Biochemist: An exposed valine lies on a strand in the middle of this site, flanked by helices. The target is a DUF1893 domain-containing protein from Bacillota, and the binder is a 65-residue minibinder.

Target: MAAFEQINRSNGTRSRDREQDGKSISLSLEVAREQIDSGWASVLVADGKVLDREKGRGIKPALLILQRMGQTAGRYPNLVFGDRVLGLAAFRLGALMGAEAMWGALVSQPVLTEAASRGIVVEGRKLVPSILNRAGDGLCPMEQLSAACESDTQFYTELVKKLQGSEAR

Starting binder: QDEEEKEEARKRLIFYIQFAIALRQAKNKKAIKKFKRFFKINKPIFKRYAKSEDFKEFEKLIKSL

The predicted pose of the binder on its target:
Amino acid sequence: MAAFEQINRSNGTRSRDREQDGKSISLSLEVAREQIDSGWASVLVADGKVLDREKGRGIKPALLILQRMGQTAGRYPNLVFGDRVLGLAAFRLGALMGAEAMWGALVSQPVLTEAASRGIVVEGRKLVPSILNRAGDGLCPMEQLSAACESDTQFYTELVKKLQGSEAR
Amino acid sequence: QDEEEKEEARKRLIFYIQFAIALRQAKNKKAIKKFKRFFKINKPIFKRYAKSEDFKEFEKLIKSL
């Protein structure tokens, strides 16, 4: 302990900030887990404090949290996003929020692959090959939409269009 | 009860093993370095997640990244 801390002190503020960041993210992952386990569908946590959370089904809880962030999206350090069903759709919204780590009660394999390629830590309870539709015979529609988009921003734009069209029915 | 808590802890570590496998496949040096630092900082937490054999497997995987 002492030798490692001495090295960190000699490297100045940057080393200390990274260590605190790592501990803060781990604490926030645990808080996100607790919030989802207690019944929340989506949650946003920083430095162990719940910033926002929503109940509901599908992708809407995550979308609402992102929209409430508005211009502050991407500006929070050590941000953690949690979701009951962490497929590519929710993952892309969490990435737009600026999450550096994410927690999911259910996590799809594509999320694990994409998170690893971006350096976003993901923890979860259960890993599945994909997020299926209600019938269980195909991919969830939001997962299909997310997979068809090249970027997180494109996905957000297409998602909003799709939900506005559904409301216009 | 204690056995249920130990099994939940083991499942959490196994999930992190799957994430480390994904990191190896992605071959992104920055992502690997970031996760190795996260592991080092939080090593006591990872030790609490699993029995010594599961932790040894995880540690071996991290070293191989």
């Amino acid at each position: 302990m002492a030798a490692f801390e001495q090295i960190n002190r000699s490297n100045g503020t940057r080393s200390r900030d990274r260590e605190q960041d790592g501990k803060s993210i781990s604490l926030s992952l645990e808080v996100a887990r607790e919030q989802i386990d207690s019944g929340w569908a989506s949650v946003l946590v920083a430095d162990g404090k719940v910033l926002d959370r929503e109940k509901g089904r599908g992708i809407k809880p995550a979308l609402l949290i992102l929209q409430r962030m508005g211009q502050t999206a991407g500006r929070y350090p050590n941000l953690v996003f949690g979701d009951r069903v962490l497929g590519l759709a929710a993952f892309r919204l969490g990435a737009l929020m600026g999450a550096e780590a994410m927690w999911g009660a259910l996590v799809s394999q594509p999320v694990l692959t994409e998170a690893a390629s971006r350096g976003i830590v993901v923890e979860g309870r259960k890993l599945v090959p994909s997020i299926l539709n209600r019938a269980g015979d195909g991919l969830c529609p939001m997962e299909q939409l997310s997979a068809a988009c090249e970027s997180d921003t494109q996905f957000y734009t297409e998602l909003v269009k799709k939900l506005q069209g559904s409301e216009a029915r | 009860q204690d056995e249920e808590e130990k099994e939940e802890a083991r499942k959490r570590l196994i999930f992190y093993i799957q994430f480390a496998i994904a990191l190896r496949q992605a071959k992104n040096k920055k992502a690997i370095k970031k996760f190795k630092r996260f592991f080092k900082i939080n090593k006591p937490i990872f030790k609490r997640y699993a029995k010594s054999e599961d932790f040894k497997e995880f540690e071996k995987l991290i070293k191989s990244l």

How do they meet?

Structural biologist: That valine, target Val121, touches both of the binder's first two helices. Every structure and binding outcome here comes from computation, with no experiment behind it. Each mutant alters the best binder so far, the incumbent, and replaces it only by outperforming it.

Biochemist: In helix 1, Arg12 pairs with target Glu30 and Glu123, Tyr16 hydrogen-bonds to that same Glu123, and Phe19 lies among target Leu112, Ala115, Ala116 and Ile120 through Val122. What about Arg12 to Ser, Tyr16 to Ala and Phe19 to Tyr?

Structural biologist: The mutant underperforms in silico. Tyr19 hydrogen-bonds to the target's Ile120 backbone but leaves Leu112, while Ser12 and Ala16 give up polar contacts. Either loss could matter.

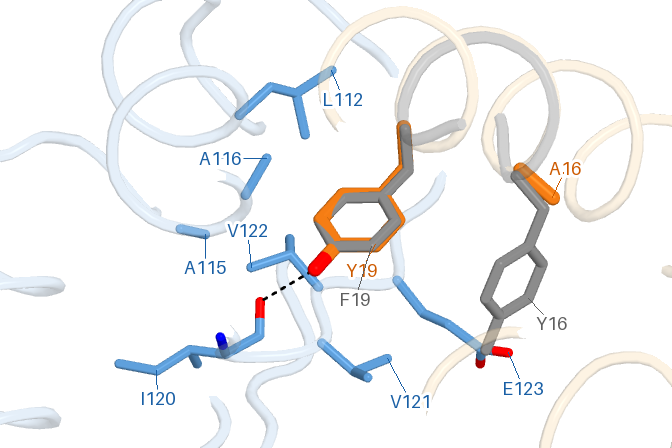
Phe19 to Tyr and Tyr16 to Ala, with old side chains gray, new ones orange and target residues, including Ile120 and Glu123, blue. Dashes in these pictures mark polar contacts in a single prediction; the text goes by what most predictions agree on, which may be fewer bonds.

Biochemist: In helix 2, Lys34 and Asn42 hydrogen-bond to the target backbone at Gly119 and Gly22, and Phe35 touches its Val121. Lys34 to Thr, Phe35 to His and Asn42 to Gly?

Structural biologist: The modelled interaction gets much weaker. Thr34 reaches target Val121, but His35 and Gly42 disengage, probably loosening this helix's hold.

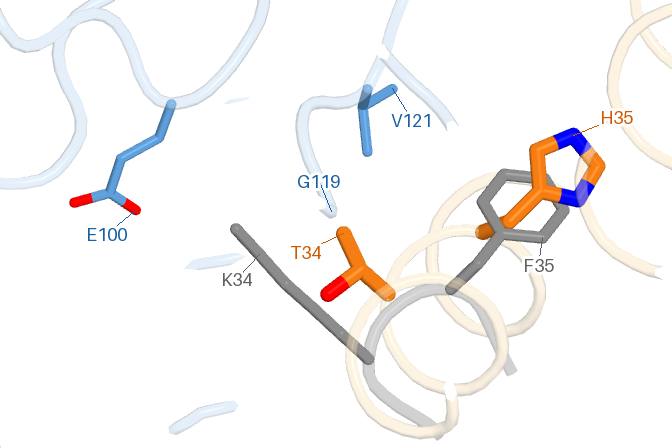
Lys34 to Thr and Phe35 to His, near target Gly119 and Val121.

Biochemist: Both Phe19 and Phe35 meet target Val121. Suppose we take Phe19 to Tyr and Phe35 to Arg?

Structural biologist: That is predicted to be very damaging. Both still reach the valine, and Tyr19 bonds to the target's Ile120 backbone, but burying polar groups there may be costly.

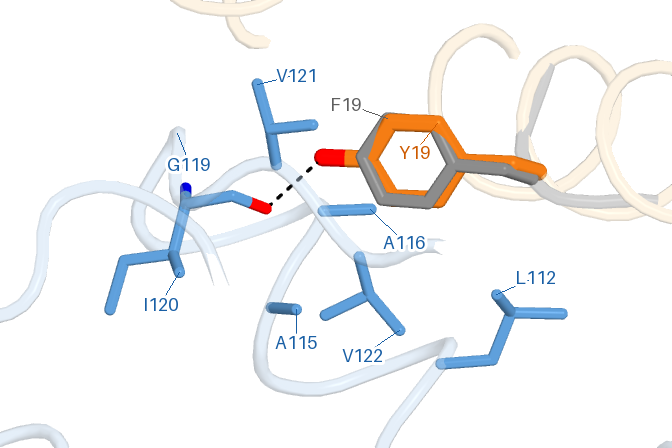
Phe19 to Tyr, among target Leu112, Ala116 and Ile120.

Biochemist: What about Phe19 to Met in that hydrophobic patch, plus Arg37 to Lys, where the arginine rests against target Arg18?

Structural biologist: The predicted effect is negative. Met19 keeps only target Ala115 and Ala116, and Lys37 grazes target Arg18. A flexible chain seems a poor substitute for the ring.

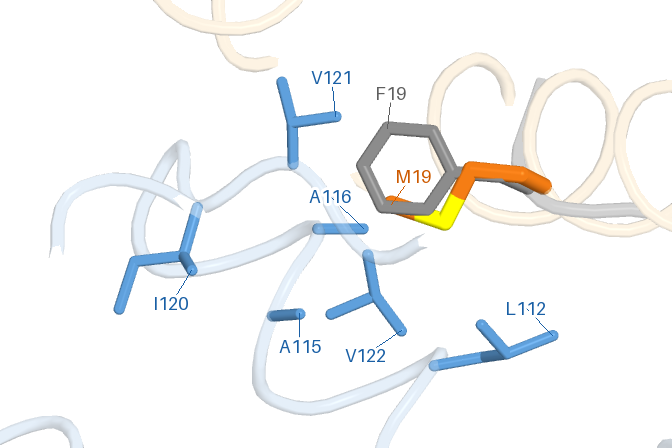
Phe19 to Met, near target Ala115, Ala116 and Val121.

Biochemist: Ala31 brushes target Ala116 and Gly119, Phe38 covers target Ile25, Ser26 and Val121, and Asn42 has its backbone bond. Ala31 to Tyr, Phe38 to Leu and Asn42 to Phe?

Structural biologist: This underperforms badly in silico. Tyr31 lies along target Ser117 through Gly119, Leu38 meets target Gly22 and Val121, and Phe42 meets target Ser26. Phe35 loses the valine, so the new rings may displace helix 2.

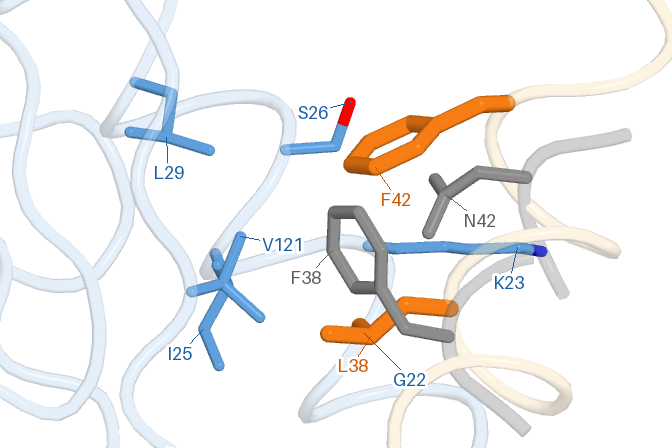
Phe38 to Leu and Asn42 to Phe, near target Gly22, Ser26 and Val121.

Biochemist: Arg12 also sits near the like charge of target Arg33, and Leu23 touches target Ala116. How do Arg12 to Glu and Leu23 to Val fare?

Structural biologist: The modelled interaction gets weaker. Glu12 pairs with target Arg33 but approaches its negative Glu123. Val23 keeps the alanine contact, yet Phe19 and Phe35 lose packing, which may be the cost.

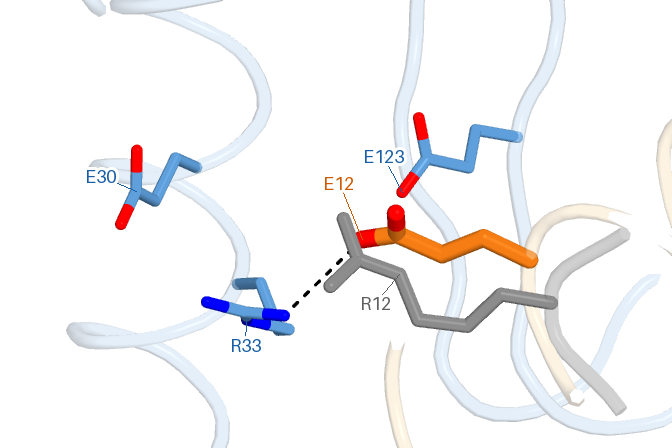
Arg12 to Glu, beside target Glu30, Arg33 and Glu123.

Biochemist: And Tyr16 to Ala with Phe19 to Gln, replacing the rings on target Glu123 and the hydrophobic patch?

Structural biologist: The pair is predicted to be damaging. Ala16 loses contact. Gln19 touches target Val121 and bonds to the Val122 backbone, which apparently cannot replace the ring's broader coverage.

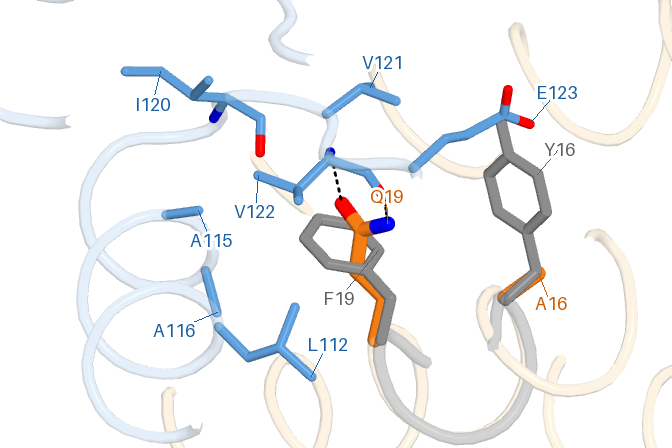
Phe19 to Gln and Tyr16 to Ala, near target Val121, Val122 and Glu123.

Biochemist: Lys11 has no lasting target contact, Lys34 bonds to target Gly119, and Phe38 spans target Ile25, Ser26 and Val121. Lys11 to Ala, Lys34 to Leu and Phe38 to Leu?

Structural biologist: This mutant outperforms the start in silico and becomes the incumbent, with all three mutations. Both leucines touch target Ile25 and Val121, while Ala11 stays clear. Aliphatic packing plausibly suits that surface, though no mutation can be credited alone.

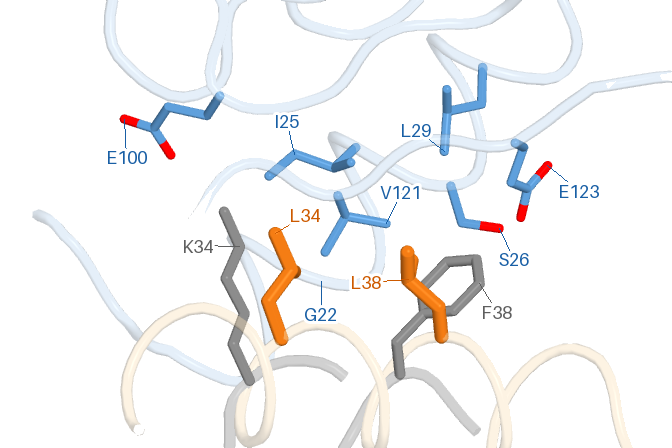
Phe38 to Leu and Lys34 to Leu near target Ile25 and Val121, with the old binder laid onto the new pose.

Biochemist: Now Phe19 remains in its patch, Ala22 touches target Leu112, and Asn42 only skims target Ser26. Phe19 to Asn, Ala22 to Gly and Asn42 to Asp?

Structural biologist: The predicted effect is strongly negative. Asn19 bonds to the target's Val122 backbone, Gly22 hardly makes contact, and Asp42 nears target Glu123. Lost packing and repulsion may both contribute.

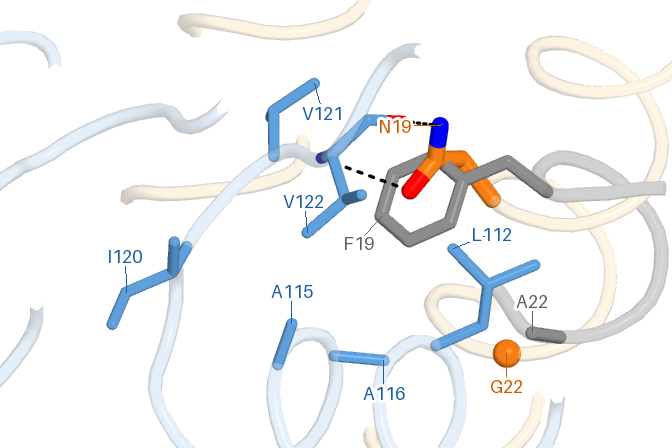
Phe19 to Asn and Ala22 to Gly, near target Leu112, Ala116 and Val122.

Biochemist: Leu23 rests on target Ala116, Lys30 grazes target Gly119, and Phe35 meets the central valine. What of Leu23 to Ala, Lys30 to Asn and Phe35 to Tyr?

Structural biologist: They greatly weaken the modelled interaction. The new residues make little or no contact, and Phe19 and Ala22 leave target Leu112, suggesting a looser fit.

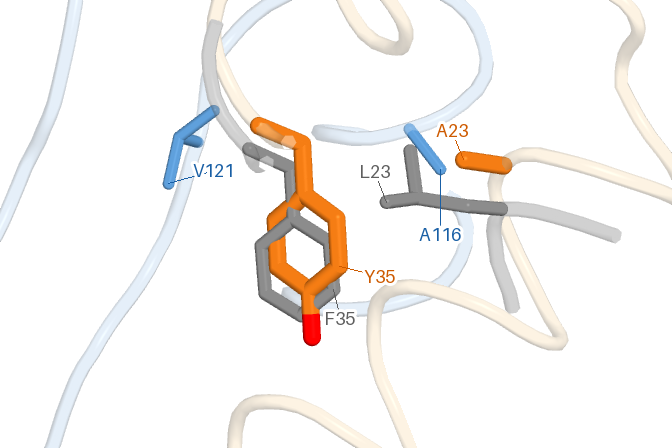
Phe35 to Tyr and Leu23 to Ala, beside target Ala116 and Val121.

Biochemist: At those same glycine and valine contacts, consider Lys30 to Arg and Phe35 to Tyr, adding Ala11 to Leu off the interface.

Structural biologist: That underperforms in silico. Arg30 bonds to the target's Arg118 backbone, Tyr35 keeps the valine, and Leu11 brushes target Arg125. The contacts don't clearly explain the result.

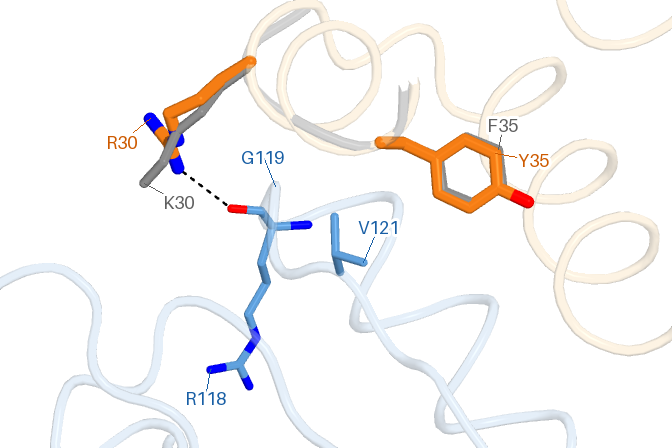
Lys30 to Arg and Phe35 to Tyr, near target Arg118, Gly119 and Val121.

Biochemist: Phe15 covers target Val107, Leu112 and Val122 through Gly124, next to Phe19's patch. Phe15 to Leu and Phe19 to Thr?

Structural biologist: Together they are predicted to be severely damaging. Leu15 loses target Leu112 and Val122, which Thr19 scarcely reaches. The smaller side chains probably leave this surface underfilled.

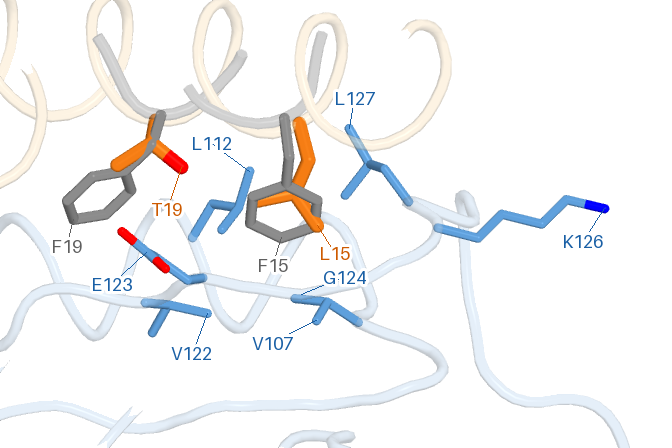
Phe15 to Leu and Phe19 to Thr, near target Val107, Leu112 and Val122.

Biochemist: Phe15 and Ala22 share target Leu112, while Asn42 skims target Ser26. What happens with Phe15 to Arg, Ala22 to Met and Asn42 to Ala?

Structural biologist: The mutant underperforms by a wide margin in silico. Its placement is too uncertain to read contacts, so a penalty for burying Arg15 is only a guess.

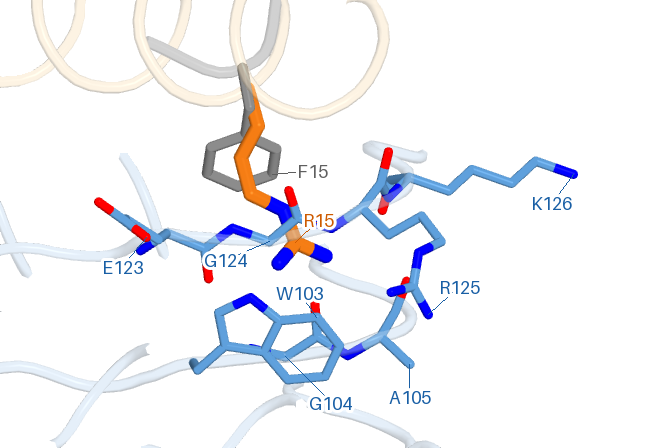
Phe15 to Arg near target Trp103, Glu123 and Gly124, with the mutant laid onto the earlier design's pose.

Biochemist: Take Phe15 to Leu and Phe19 to Thr on their hydrophobic surface again, with Lys63 to Ala in helix 3, clear of the target.

Structural biologist: The predicted effect remains strongly negative. Leu15 now reaches target Leu127, but Thr19 hardly engages. Ala63 contacts nothing on the target and appears unable to compensate.

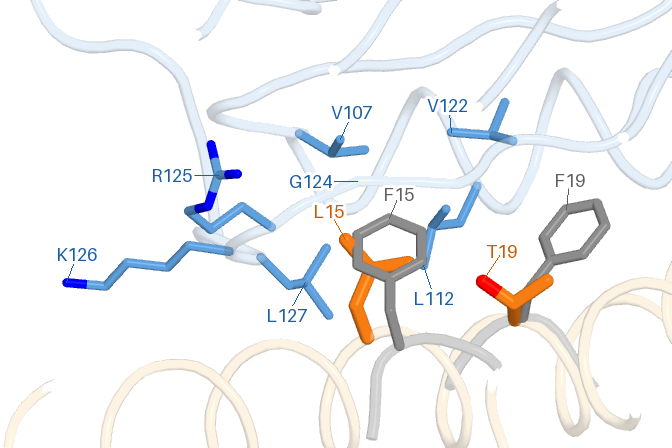
Phe15 to Leu and Phe19 to Thr, near target Val107, Leu112 and Leu127.

Biochemist: In the incumbent, Arg12 only grazes target Glu123, as Asn42 does target Ser26. Arg12 to Glu and Asn42 to Lys?

Structural biologist: The pair is predicted to be advantageous, and both carry forward. Glu12 sits near the like charge of target Glu123, and Lys42 has no stable partner, so their contacts don't explain the gain. Glu12 also appears in an earlier losing mutant, so context may matter.

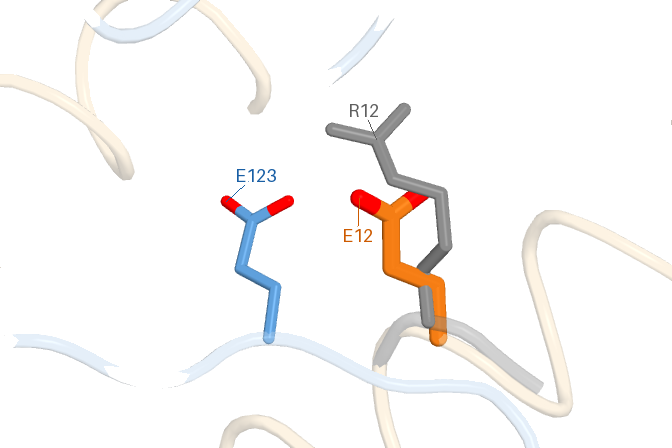
Arg12 to Glu, beside target Glu123.

Biochemist: Glu8 now forms salt bridges with target Arg33 and Arg125, Glu12 faces that glutamate, and Phe35 holds the valine. Glu8 to Ala, Glu12 to Ala and Phe35 to Lys?

Structural biologist: The modelled interaction weakens. Lys35 pairs with target Glu123, but the alanines make little or no contact, and Lys35 and Leu38 leave target Val121. The new bridge seems insufficient repayment.

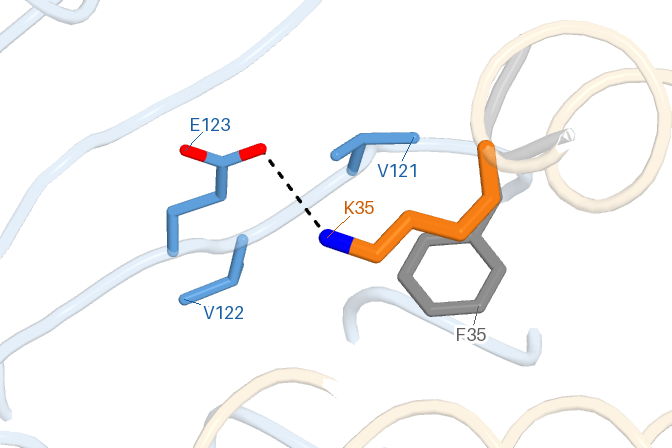
Phe35 to Lys, near target Val121, Val122 and Glu123.

Biochemist: Phe19 touches target Leu112, Ala116 and Val121, and Ile41 touches target Lys23 and Ser26. How about Phe19 to Thr and Ile41 to Phe?

Structural biologist: That is predicted to be highly damaging. Phe41 adds target Gly22, but Thr19 makes only a bond to the target's Val122 backbone, and Glu8 loses its bridges. The missing ring at 19 is again a likely cause.

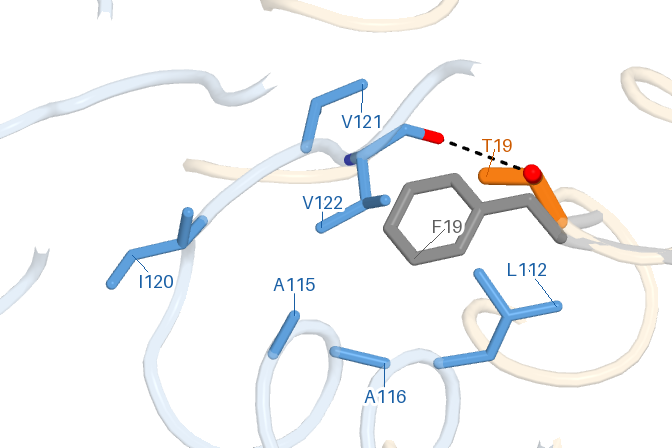
Phe19 to Thr, among target Leu112, Ala116 and Val122.

Biochemist: Glu8 has its arginine partners, Leu23 meets target Ala116, and Leu34 meets target Ile25 and Val121. Glu8 to Gln, Leu23 to Met and Leu34 to Phe?

Structural biologist: The modelled interaction gets far weaker. Met23 and Phe34 keep the same neighbours, while Gln8 touches target Arg33 and hydrogen-bonds to its Arg125. Lost charge pairing or extra bulk could be responsible.

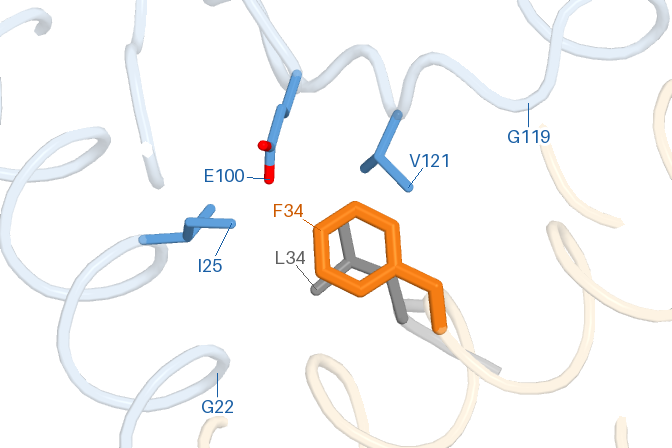
Leu34 to Phe, near target Ile25 and Val121.

Biochemist: Glu12, Ala31 and Phe35 sit by target Glu123, Gly119 and Val121, respectively. Glu12 to Gln, Ala31 to Val and Phe35 to Tyr?

Structural biologist: This underperforms in silico. Gln12 brushes target Arg33, the other two keep their partners, and Lys42 gains a bridge to target Glu30. Phe19 slips off target Leu112, which may outweigh that gain.

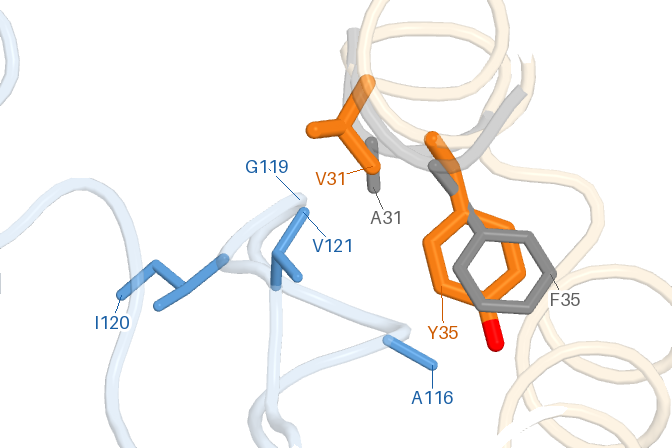
Ala31 to Val and Phe35 to Tyr, near target Gly119 and Val121.

Biochemist: Which design comes out best overall?

Structural biologist: The incumbent with Lys11 to Ala, Arg12 to Glu, Lys34 to Leu, Phe38 to Leu and Asn42 to Lys. It outperforms the start in silico, with a confidently predicted interface.

Final binder: QDEEEKEEARAELIFYIQFAIALRQAKNKKAIKLFKRLFKIKKPIFKRYAKSEDFKEFEKLIKSL

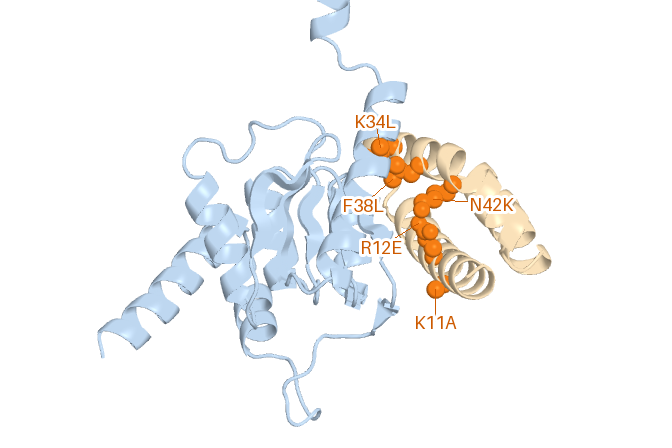
The final complex, target pale blue and binder pale orange, with side chains that differ from the start as orange spheres.

Biochemist: So what does this target want from a binder?

Structural biologist: The predictions favor hydrophobic coverage around its Val121 and Leu112. That means phenylalanine at binder positions 15, 19 and 35, with leucines at 34 and 38 spanning target Ile25 and Val121. At the edges, the favored design has Ala22 and Leu23 against target Leu112 and Ala116, Tyr16 hydrogen-bonding to target Glu123, and an acidic Glu8 facing target Arg33 and Arg125. Ala11, Glu12 and Lys42 come along without a clear structural explanation.

The predictions disfavor shrinking those phenylalanines or making them polar, even as tyrosine, and trading their packing for a backbone hydrogen bond. Every mutant combines mutations, so these preferences are inferred from patterns, the most repeated being at binder positions 19 and 35.